# Editing a nanobody against a Candidatus Nanohalobia glutaredoxin

The surface covered by the nanobody lay around the Cys-Pro-Tyr-Cys motif of its target, a glutaredoxin from Candidatus Nanohalobia. It consisted mostly of loops, bordered by helical residues and a short stretch of strand. Nothing was measured in a laboratory: structures and outcomes alike came from a predictive model.

Target sequence: MSEEIEVFTTPTCPYCTKIKKWLDENNHSYKEHNVGEDKEQAKRMIQRTGQRGVPQTFIGDETVLGFQPDKIEKAIQKEIES

Starting nanobody: QVQLVESGGGLVQAGGSLRLSCAASGNISNIRVMGWYRQTPGSQRELVATIDLSRLLPAGNTNYVDSVKGRFTISGDNAKNTVYLQMSSLKPEDTAVYYCNLNQHDLRRKVMYFYWGQGTQVTVSS

Backbone model:
């Protein structure tokens, strides 16, 4: 099964909008979790990373906090090569 | 650390009114978004209303979910780090646990940190 990118967001987060736009423009598919509405995904995010901030991007075993497209790209390439 | 304390919930007859309050304390940013969500058993939380708050500028935009427009009003008191939800013309469908929410910027990390209160029950009887 190919690795899936997951993005954790809230509706009032401009950085979340920017990360989704960047993923779309770079042809990366992802699953979005609205953590304002989805308590279970909010708990999962916090339990995995210890962080309450959004956006968070999960790429395989890697996680990236905030709008950091260079780190996301590196994590994606690492997953492809492993 | 940020703490949010809600108050003002309770039981009210349909057509009645309630005012919810949420006081924020701790390390509060000058620029943040506060608001209210609500949740019924078996459903996800629903955003109800938000208000942009700034200690440096006049109070910013408010937003409401369509089902409460004209009935609910969100307002803020920046000096007290407090937001209010004035609920009028209440319907049984408004019965839910109401959660206060705060989102504040970390501009350097390009992250918004969010915080929740423990919730306050609003019950509207017919």
């Amino acid at each position: 099964m190919s690795e899936e990118i997951e993005v954790f967001t809230t509706p009032t987060c401009p950085y979340c909008t920017k990360i989704k736009k960047w993923l779309d423009e770079n042809n990366h598919s992802y699953k979005e979790h609205n953590v304002g509405e989805d308590k279970e995904q909010a708990k999962r995010m916090i339990q995995r990373t210890g962080q309450r901030g959004v956006p968070q991007t999960f790429i395989g075993d890697e996680t990236v906090l905030g709008f950091q497209p260079d780190k996301i790209e590196k994590a994606i390439q690492k997953e492809i090569e492993s | 650390q940020v703490q949010l304390v809600e108050s003002g919930g309770g039981l009210v007859q349909a057509g009645g009114s309630l005012r919810l309050s949420c006081a924020a304390s701790g390390n509060i940013s000058n620029i943040r978004v506060m608001g209210w969500y609500r949740q019924t058993p078996g459903s996800q939380r629903e955003l109800v209303a938000t208000i942009d708050l700034s200690r440096l500028l006049p109070a910013g935009n408010t937003n409401y979910v369509d089902s409460v427009k004209g009935r609910f009003t969100i307002s803020g008191d920046n000096a007290k780090n407090t937001v209010y939800l004035q609920m009028s013309s209440l319907k049984p469908e408004d019965t839910a646990v109401y959660y206060c929410n705060l989102n504040q910027h970390d501009l350097r990390r390009k992250v918004m940190y969010f915080y929740w209160g423990q919730g306050t029950q609003v019950t509207v009887s017919s």

Numbering is sequential along each chain and follows no antibody scheme. In the starting design, the binder's third hypervariable loop (CDR3) made backbone hydrogen bonds from Lys110 to target Phe67 and from Met112 to target Val54. Binder Phe114 sat among target Val35, Met45, Arg52 and Val54, while framework Arg45 hydrogen-bonded to the target backbone from Val35 to Glu37. Each candidate was made from, and compared with, the best design so far, called the incumbent.

## K110Q

Replacing CDR3 Lys110 with glutamine left predicted affinity about the same, and the edit was not kept. Gln110 preserved the packing against target Tyr15 and Phe67 and the backbone bond to Phe67. It also hydrogen-bonded to target Lys18, without evident benefit.

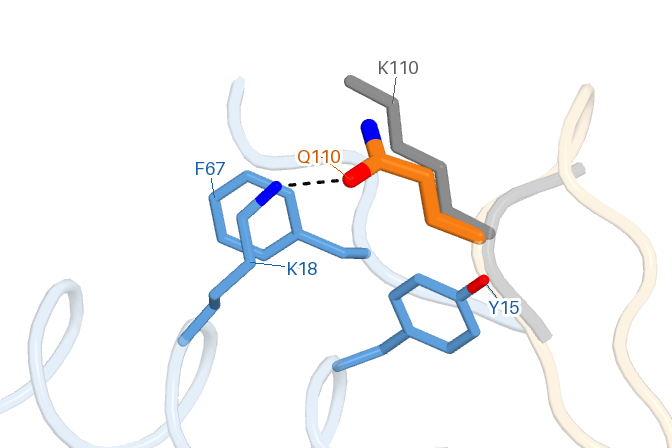
K110Q beside target Tyr15, Lys18 and Phe67, with the old side chain in gray, the new one in orange and target residues in blue. Only one of the repeated predictions is pictured each time, with dashes for its possible hydrogen bonds; only those that persist from model to model count as bonds in the text.

## H105I + K110D

This pair of CDR3 edits ranked far lower and was discarded. Binder His105 had touched target Pro14 and hydrogen-bonded to Tyr15, while Lys110 had rested against target Tyr15 and Phe67. The edited binder could not be placed reliably, so neither new contacts nor individual blame could be assigned.

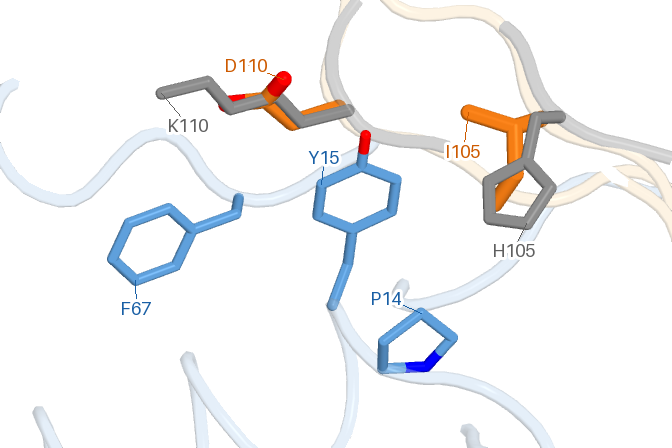
H105I and K110D with target Pro14, Tyr15 and Phe67.

## K110S + Y113T + F114Y

Together these edits were predicted to diminish binding greatly, and the incumbent stood. They shortened two contacting CDR3 side chains and added a hydroxyl to Phe114, whose surroundings were largely nonpolar. Lost packing or a buried polar group could have been costly, but the modelled complex was too uncertain to tell.

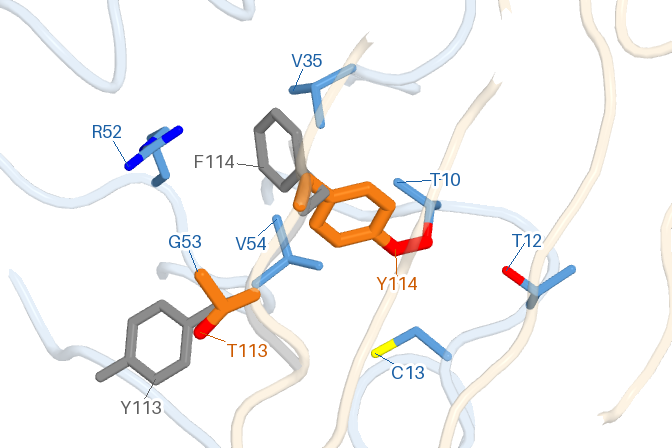
Y113T and F114Y near target Cys13, Val35, Arg52, Gly53 and Val54.

## K110G

With glycine at binder position 110, predicted affinity was lower, and the edit was dropped. The backbone bond to target Phe67 survived, but packing against Tyr15 and Phe67 disappeared, as did the contact of binder His105 with target Pro14. The methylene groups shared by lysine and glutamine probably provided useful cover for the two aromatic rings.

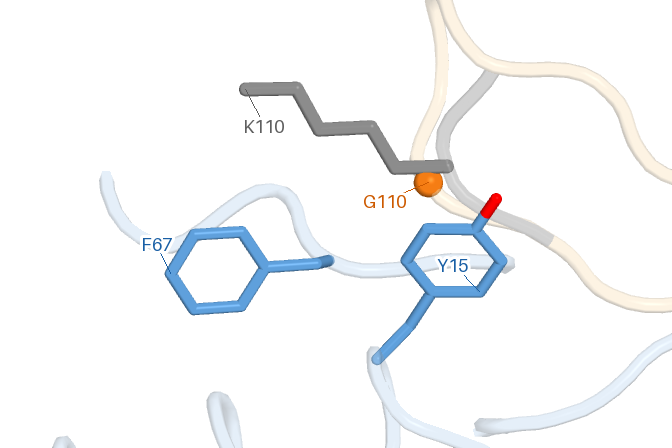
K110G next to target Tyr15 and Phe67.

## H105S

Serine in place of binder His105 ranked level with the incumbent and was not adopted. It made no stable target contact, giving up the histidine's packing against Pro14 and Tyr15 and its hydrogen bond to Tyr15. Those interactions apparently contributed little on balance.

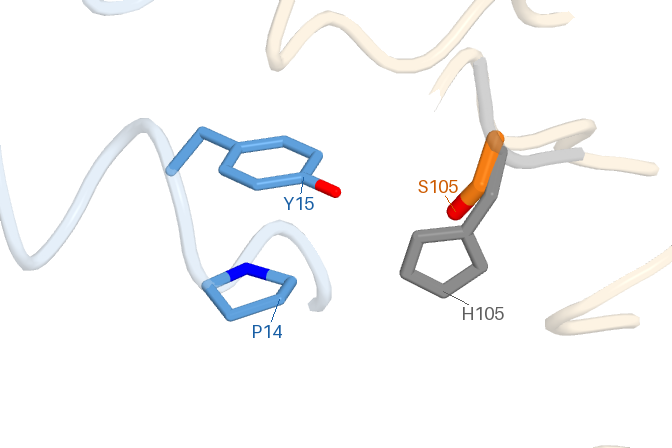
H105S with target Pro14 and Tyr15.

## Y113T

This CDR3 edit came out behind in the prediction and was rejected. Tyrosine had lain against target Arg52 and Gly53, which threonine only grazed. Binder Arg109 gained a hydrogen bond to target Gln51, but His105 and Lys110 lost packing against target Pro14 and Phe67, respectively. A broad ring may suit this site because glycine leaves the target backbone exposed.

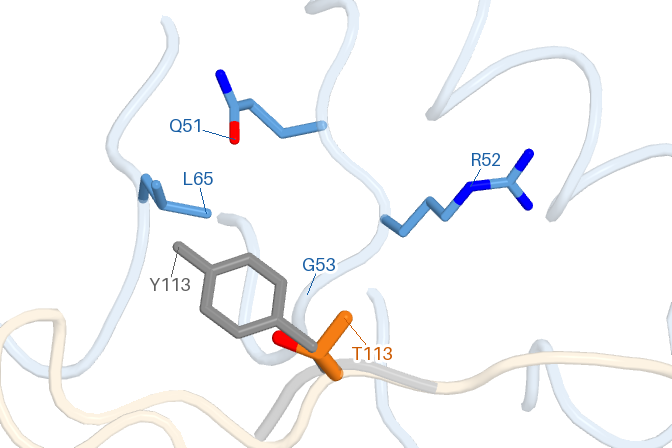
Y113T beside target Gln51, Arg52, Gly53 and Leu65.

## Y115N

Asparagine at the end of CDR3 was expected to enhance affinity, and this candidate became the incumbent. Tyr115 had leaned on target Arg52, whereas Asn115 scarcely reached it, and binder His105 lost its contact with target Pro14. These losses did not explain the gain, although they suggested that the ring was dispensable.

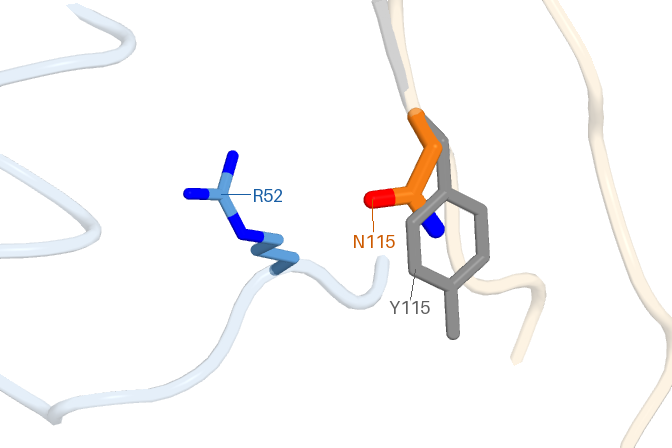
Y115N next to target Arg52.

## N103E + K110Q

The two edits ranked higher together, and both were carried forward. In CDR3, Asn103 had only brushed target Thr10 and Thr12; Glu103 hydrogen-bonded to both and packed against Thr10, as suits a longer side chain whose carboxylate can accept bonds from hydroxyls. Gln110 again added a bond to target Lys18. The earlier neutrality of K110Q pointed toward Glu103, but N103E was not tested alone.

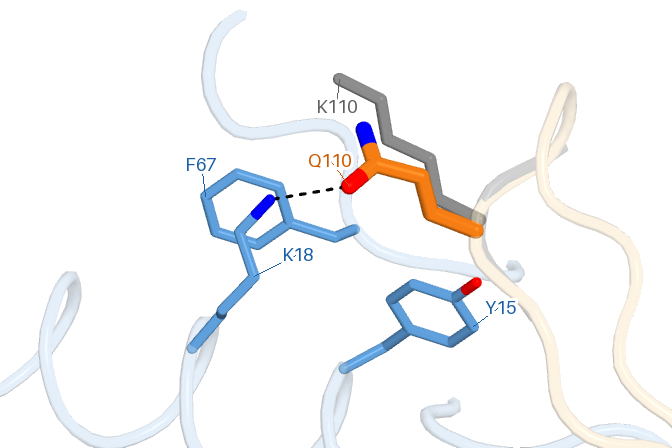
K110Q, one edit of the pair, with target Tyr15, Lys18 and Phe67.

## V33I

Enlarging CDR1 Val33 to isoleucine made no appreciable difference to predicted binding, so the incumbent remained. Both residues rested on target Thr12, and the extra carbon found no new partner.

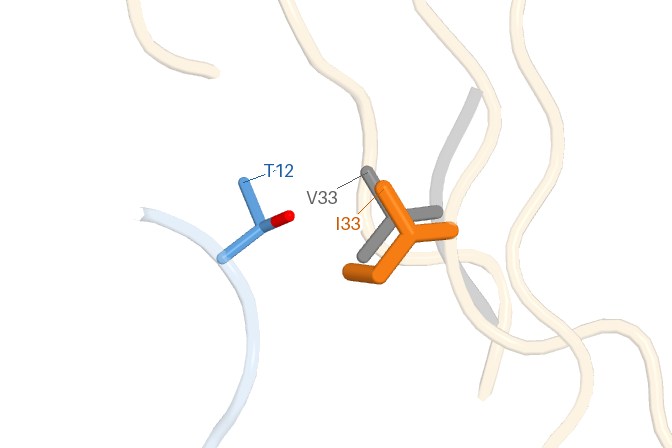
V33I against target Thr12.

## L107P

Proline at CDR3 position 107 tied with the incumbent in the prediction and was not retained. Like leucine, it made only marginal contact with target Tyr15. Binder His105, which by now had little contact with that tyrosine, regained its packing and hydrogen bond there, again to no clear effect.

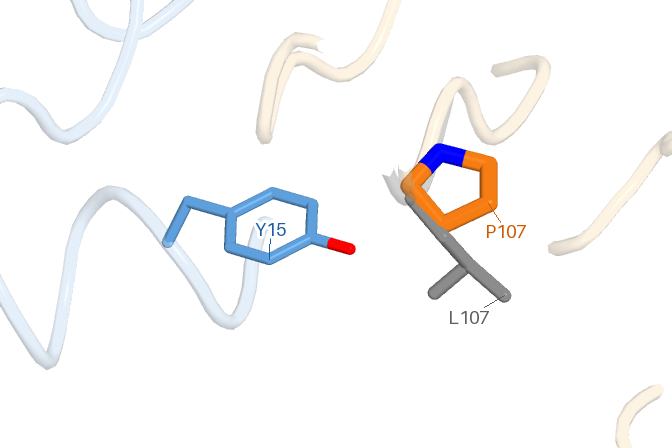
L107P near target Tyr15.

## H105F

Phenylalanine at binder position 105 was expected to reduce affinity and was set aside. It engaged target Tyr15 as little as histidine had, while binder Glu103 lost packing against target Thr10 and binder Met112 against target Pro14. Since a small serine had been tolerated, the bulkier nonpolar ring may have disturbed neighbouring contacts.

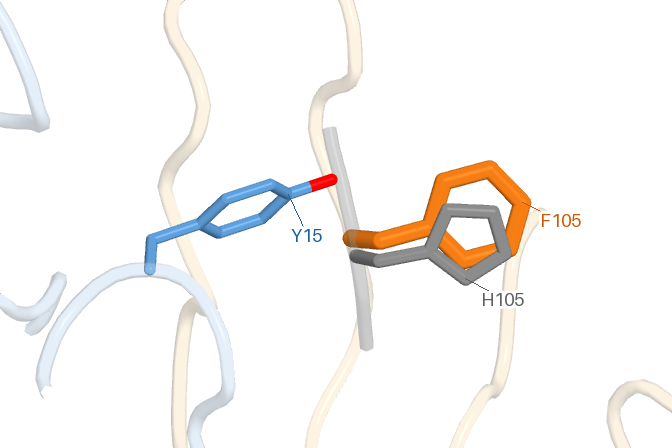
H105F beside target Tyr15.

## D106I + L107V

Predicted affinity was far lower with these CDR3 edits, and neither was kept. Both positions stayed at the fringe of target Tyr15. Framework Gln39 lost a hydrogen bond to target Lys39, although binder His105 and Val111 gained contacts with target Tyr15 and Val54, respectively. This hardly accounted for so large a drop. Asp106 may have supported the loop's shape, or adjacent β-branched residues may have strained it.

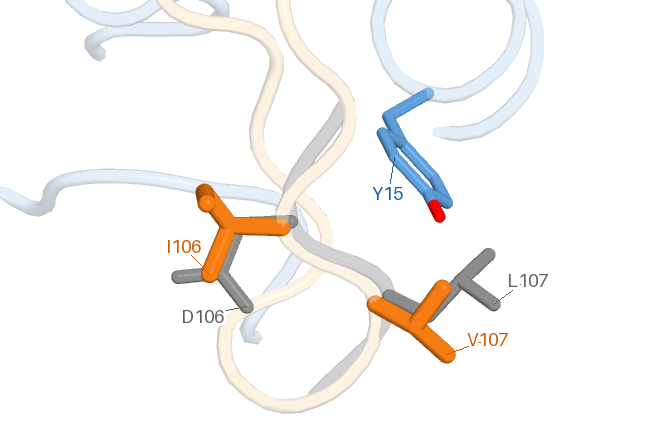
D106I and L107V near target Tyr15.

## V33I + H105D + Y113W

This combination came out ahead in the prediction and became the incumbent. Ile33 kept the contact with target Thr12, and Asp105 packed against and hydrogen-bonded to target Tyr15, whose hydroxyl is a natural partner for a carboxylate. Trp113 spread across target Gln51, Arg52, Gly53 and Leu65, where the incumbent's tyrosine had covered only Gly53. Binder Phe114 also gained contact with target Gly53, and Asn115 a hydrogen bond to target Arg52. No single edit could be credited.

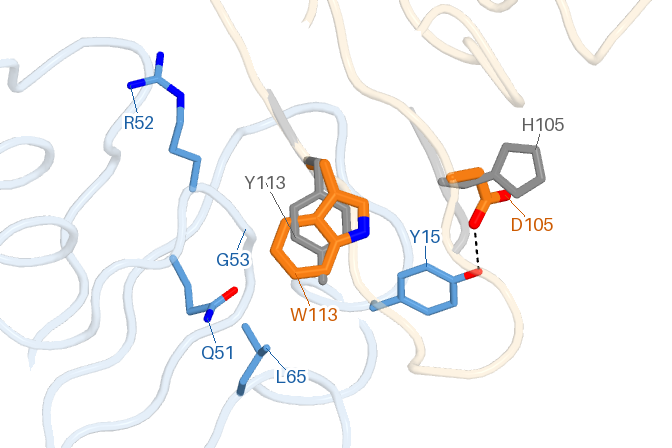
H105D and Y113W with target Tyr15, Gln51, Arg52, Gly53 and Leu65.

## L107Y + M112D + N115D

These CDR3 edits left the ranking essentially unchanged and were not adopted. Tyr107 remained peripheral to target Tyr15. Asp112 kept methionine's contact with target Cys13 and its backbone bond to Val54, but no longer covered Pro14 or Tyr15. Asp115 turned the hydrogen bond with target Arg52 into a salt bridge, and binder Arg32 settled against target Pro14. Gains and losses may have cancelled.

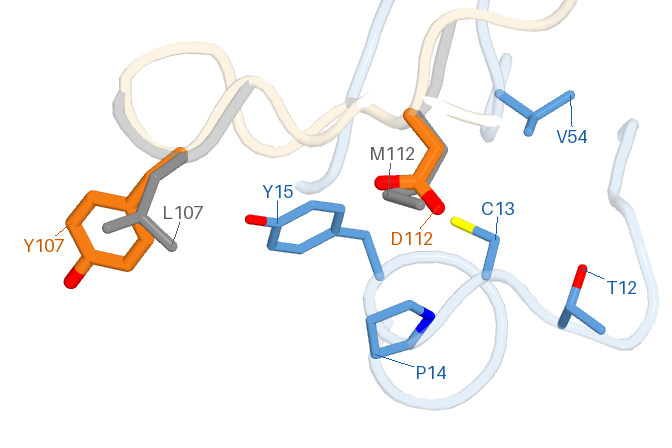
L107Y and M112D with target Thr12, Cys13, Pro14, Tyr15 and Val54.

## I33V + L107R

Restoring valine in CDR1 while placing arginine in CDR3 gave similar predicted affinity, and the incumbent held. Val33 met target Thr12 as isoleucine had, and Arg107, like leucine, only skirted target Tyr15. Ile33 therefore seemed unlikely to have driven the earlier gain.

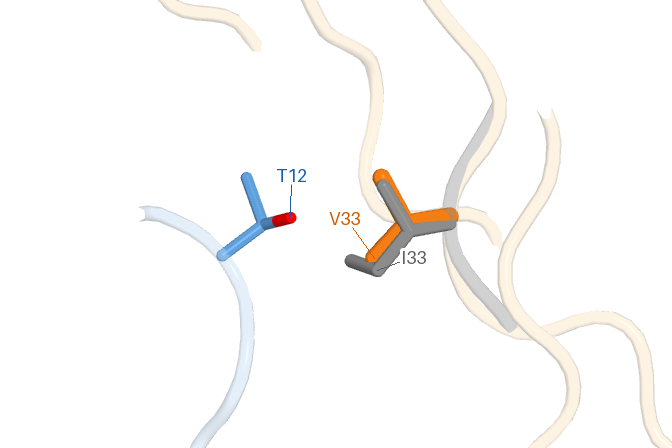
I33V against target Thr12.

## E103L

Leucine at binder position 103 ranked on a par with glutamate, which stayed in place. The hydrogen bonds to target Thr10 and Thr12 vanished, along with a backbone hydrogen bond between binder Phe114 and target Arg52, while binder Val111 gained contact with target Val54. The threonine bonds were thus apparently not essential, perhaps because they barely repaid the cost of removing water from a carboxylate.

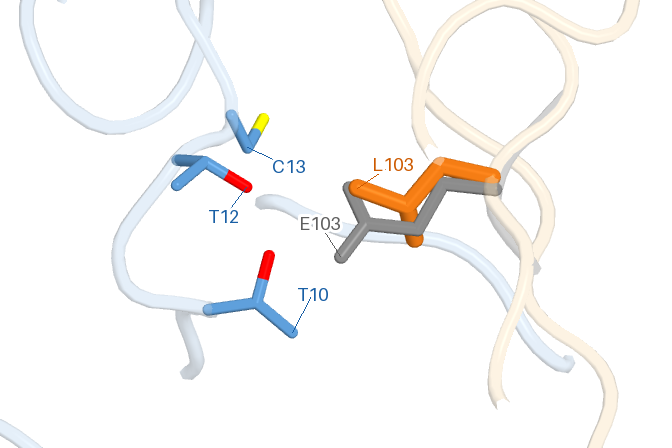
E103L near target Thr10, Thr12 and Cys13.

## R32E + D106E

This candidate fell far behind in the prediction and was discarded. In CDR1, Glu32 lost arginine's glancing contact with target Pro14, and in CDR3, Glu106 stayed marginal to target Tyr15. Binder Phe114 and Asn115 each lost a hydrogen bond to target Arg52. An indirect effect on loop conformation was plausible, but the two edits were not separated.

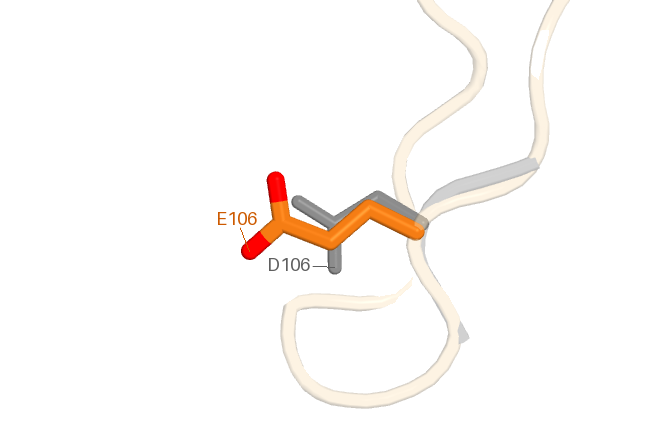
D106E, with no target residue close enough to be drawn.

## R32W + Q110D

The pair was predicted to diminish binding and was not kept. Trp32 made no lasting target contact, where arginine had grazed Pro14. Asp110 retained the contacts with target Tyr15 and Phe67 but lost the bond to Lys18, possibly being too short despite its complementary charge. The same two bonds to target Arg52 disappeared as in the previous candidate, hinting at a supporting role for binder Arg32.

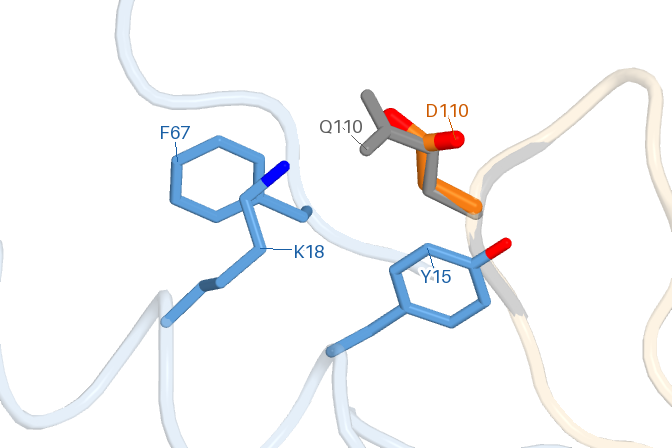
Q110D with target Tyr15, Lys18 and Phe67.

## L107P + W113Y

Predicted affinity held steady with these edits, leaving the incumbent in place. Pro107 stayed at the edge of target Tyr15. Tyr113 covered only target Gly53, giving up Gln51, Arg52 and Leu65, and binder Phe114 lost its own contact with Gly53. Tryptophan's wider footprint thus appeared to offer little over another aromatic ring.

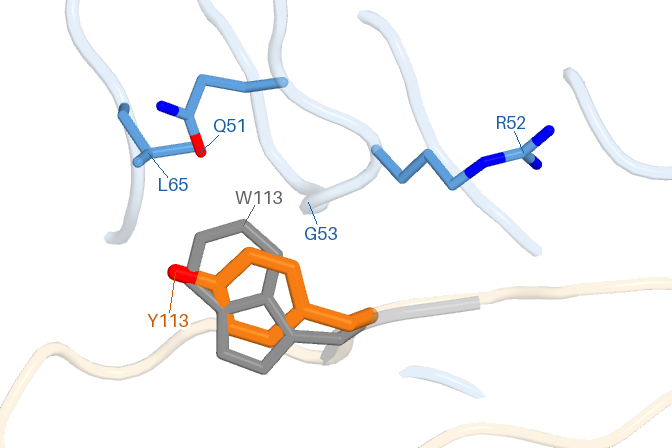
W113Y beside target Gln51, Arg52, Gly53 and Leu65.

## V33I + N103E + H105D + K110Q + Y113W + Y115N

The best design overall carried these six edits. It ranked far higher than the starting nanobody, and its interface was predicted with confidence.

Final nanobody: QVQLVESGGGLVQAGGSLRLSCAASGNISNIRIMGWYRQTPGSQRELVATIDLSRLLPAGNTNYVDSVKGRFTISGDNAKNTVYLQMSSLKPEDTAVYYCNLEQDDLRRQVMWFNWGQGTQVTVSS

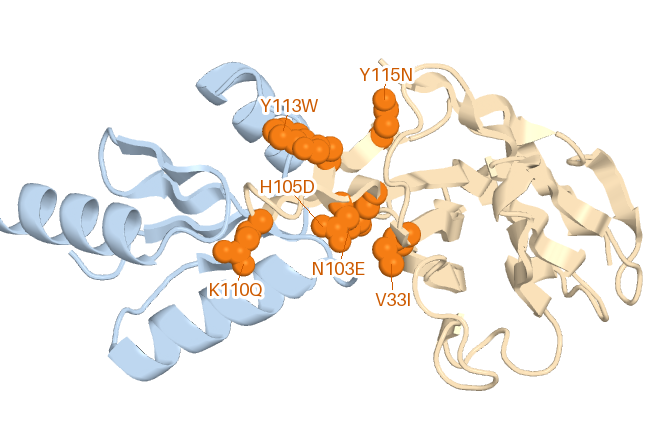
The whole final complex, with the target in pale blue, the binder in pale orange and side chains that differ from the start as orange spheres.

## What the predictions favored

The modelled interface rested on binder residues 110 to 114, with backbone bonds to target Phe67, Val54 and Arg52. Phe114 occupied a largely nonpolar site and Met112 covered target Cys13 to Tyr15, though neither was edited alone. Framework Tyr37, Gln44, Arg45 and Trp116, never varied, held the target stretch from Val35 to Lys39.

In the binder, the predictions favored glutamine or lysine at 110 to lie against target Tyr15 and Phe67, an aromatic ring at 113 over target Gly53, and a small polar residue such as asparagine at 115 beside target Arg52. A small polar side chain also suited 105, where aspartate bonded to target Tyr15. Position 103 accepted glutamate or leucine, 33 accepted valine or isoleucine, and 107 tolerated several unlike residues.

The predictions argued against glycine at 110, threonine at 113 and phenylalanine at 105. They also favored leaving binder Arg32 and Asp106 alone: although both hardly touched the target, every candidate that changed either, always alongside another edit, ranked lower or far lower.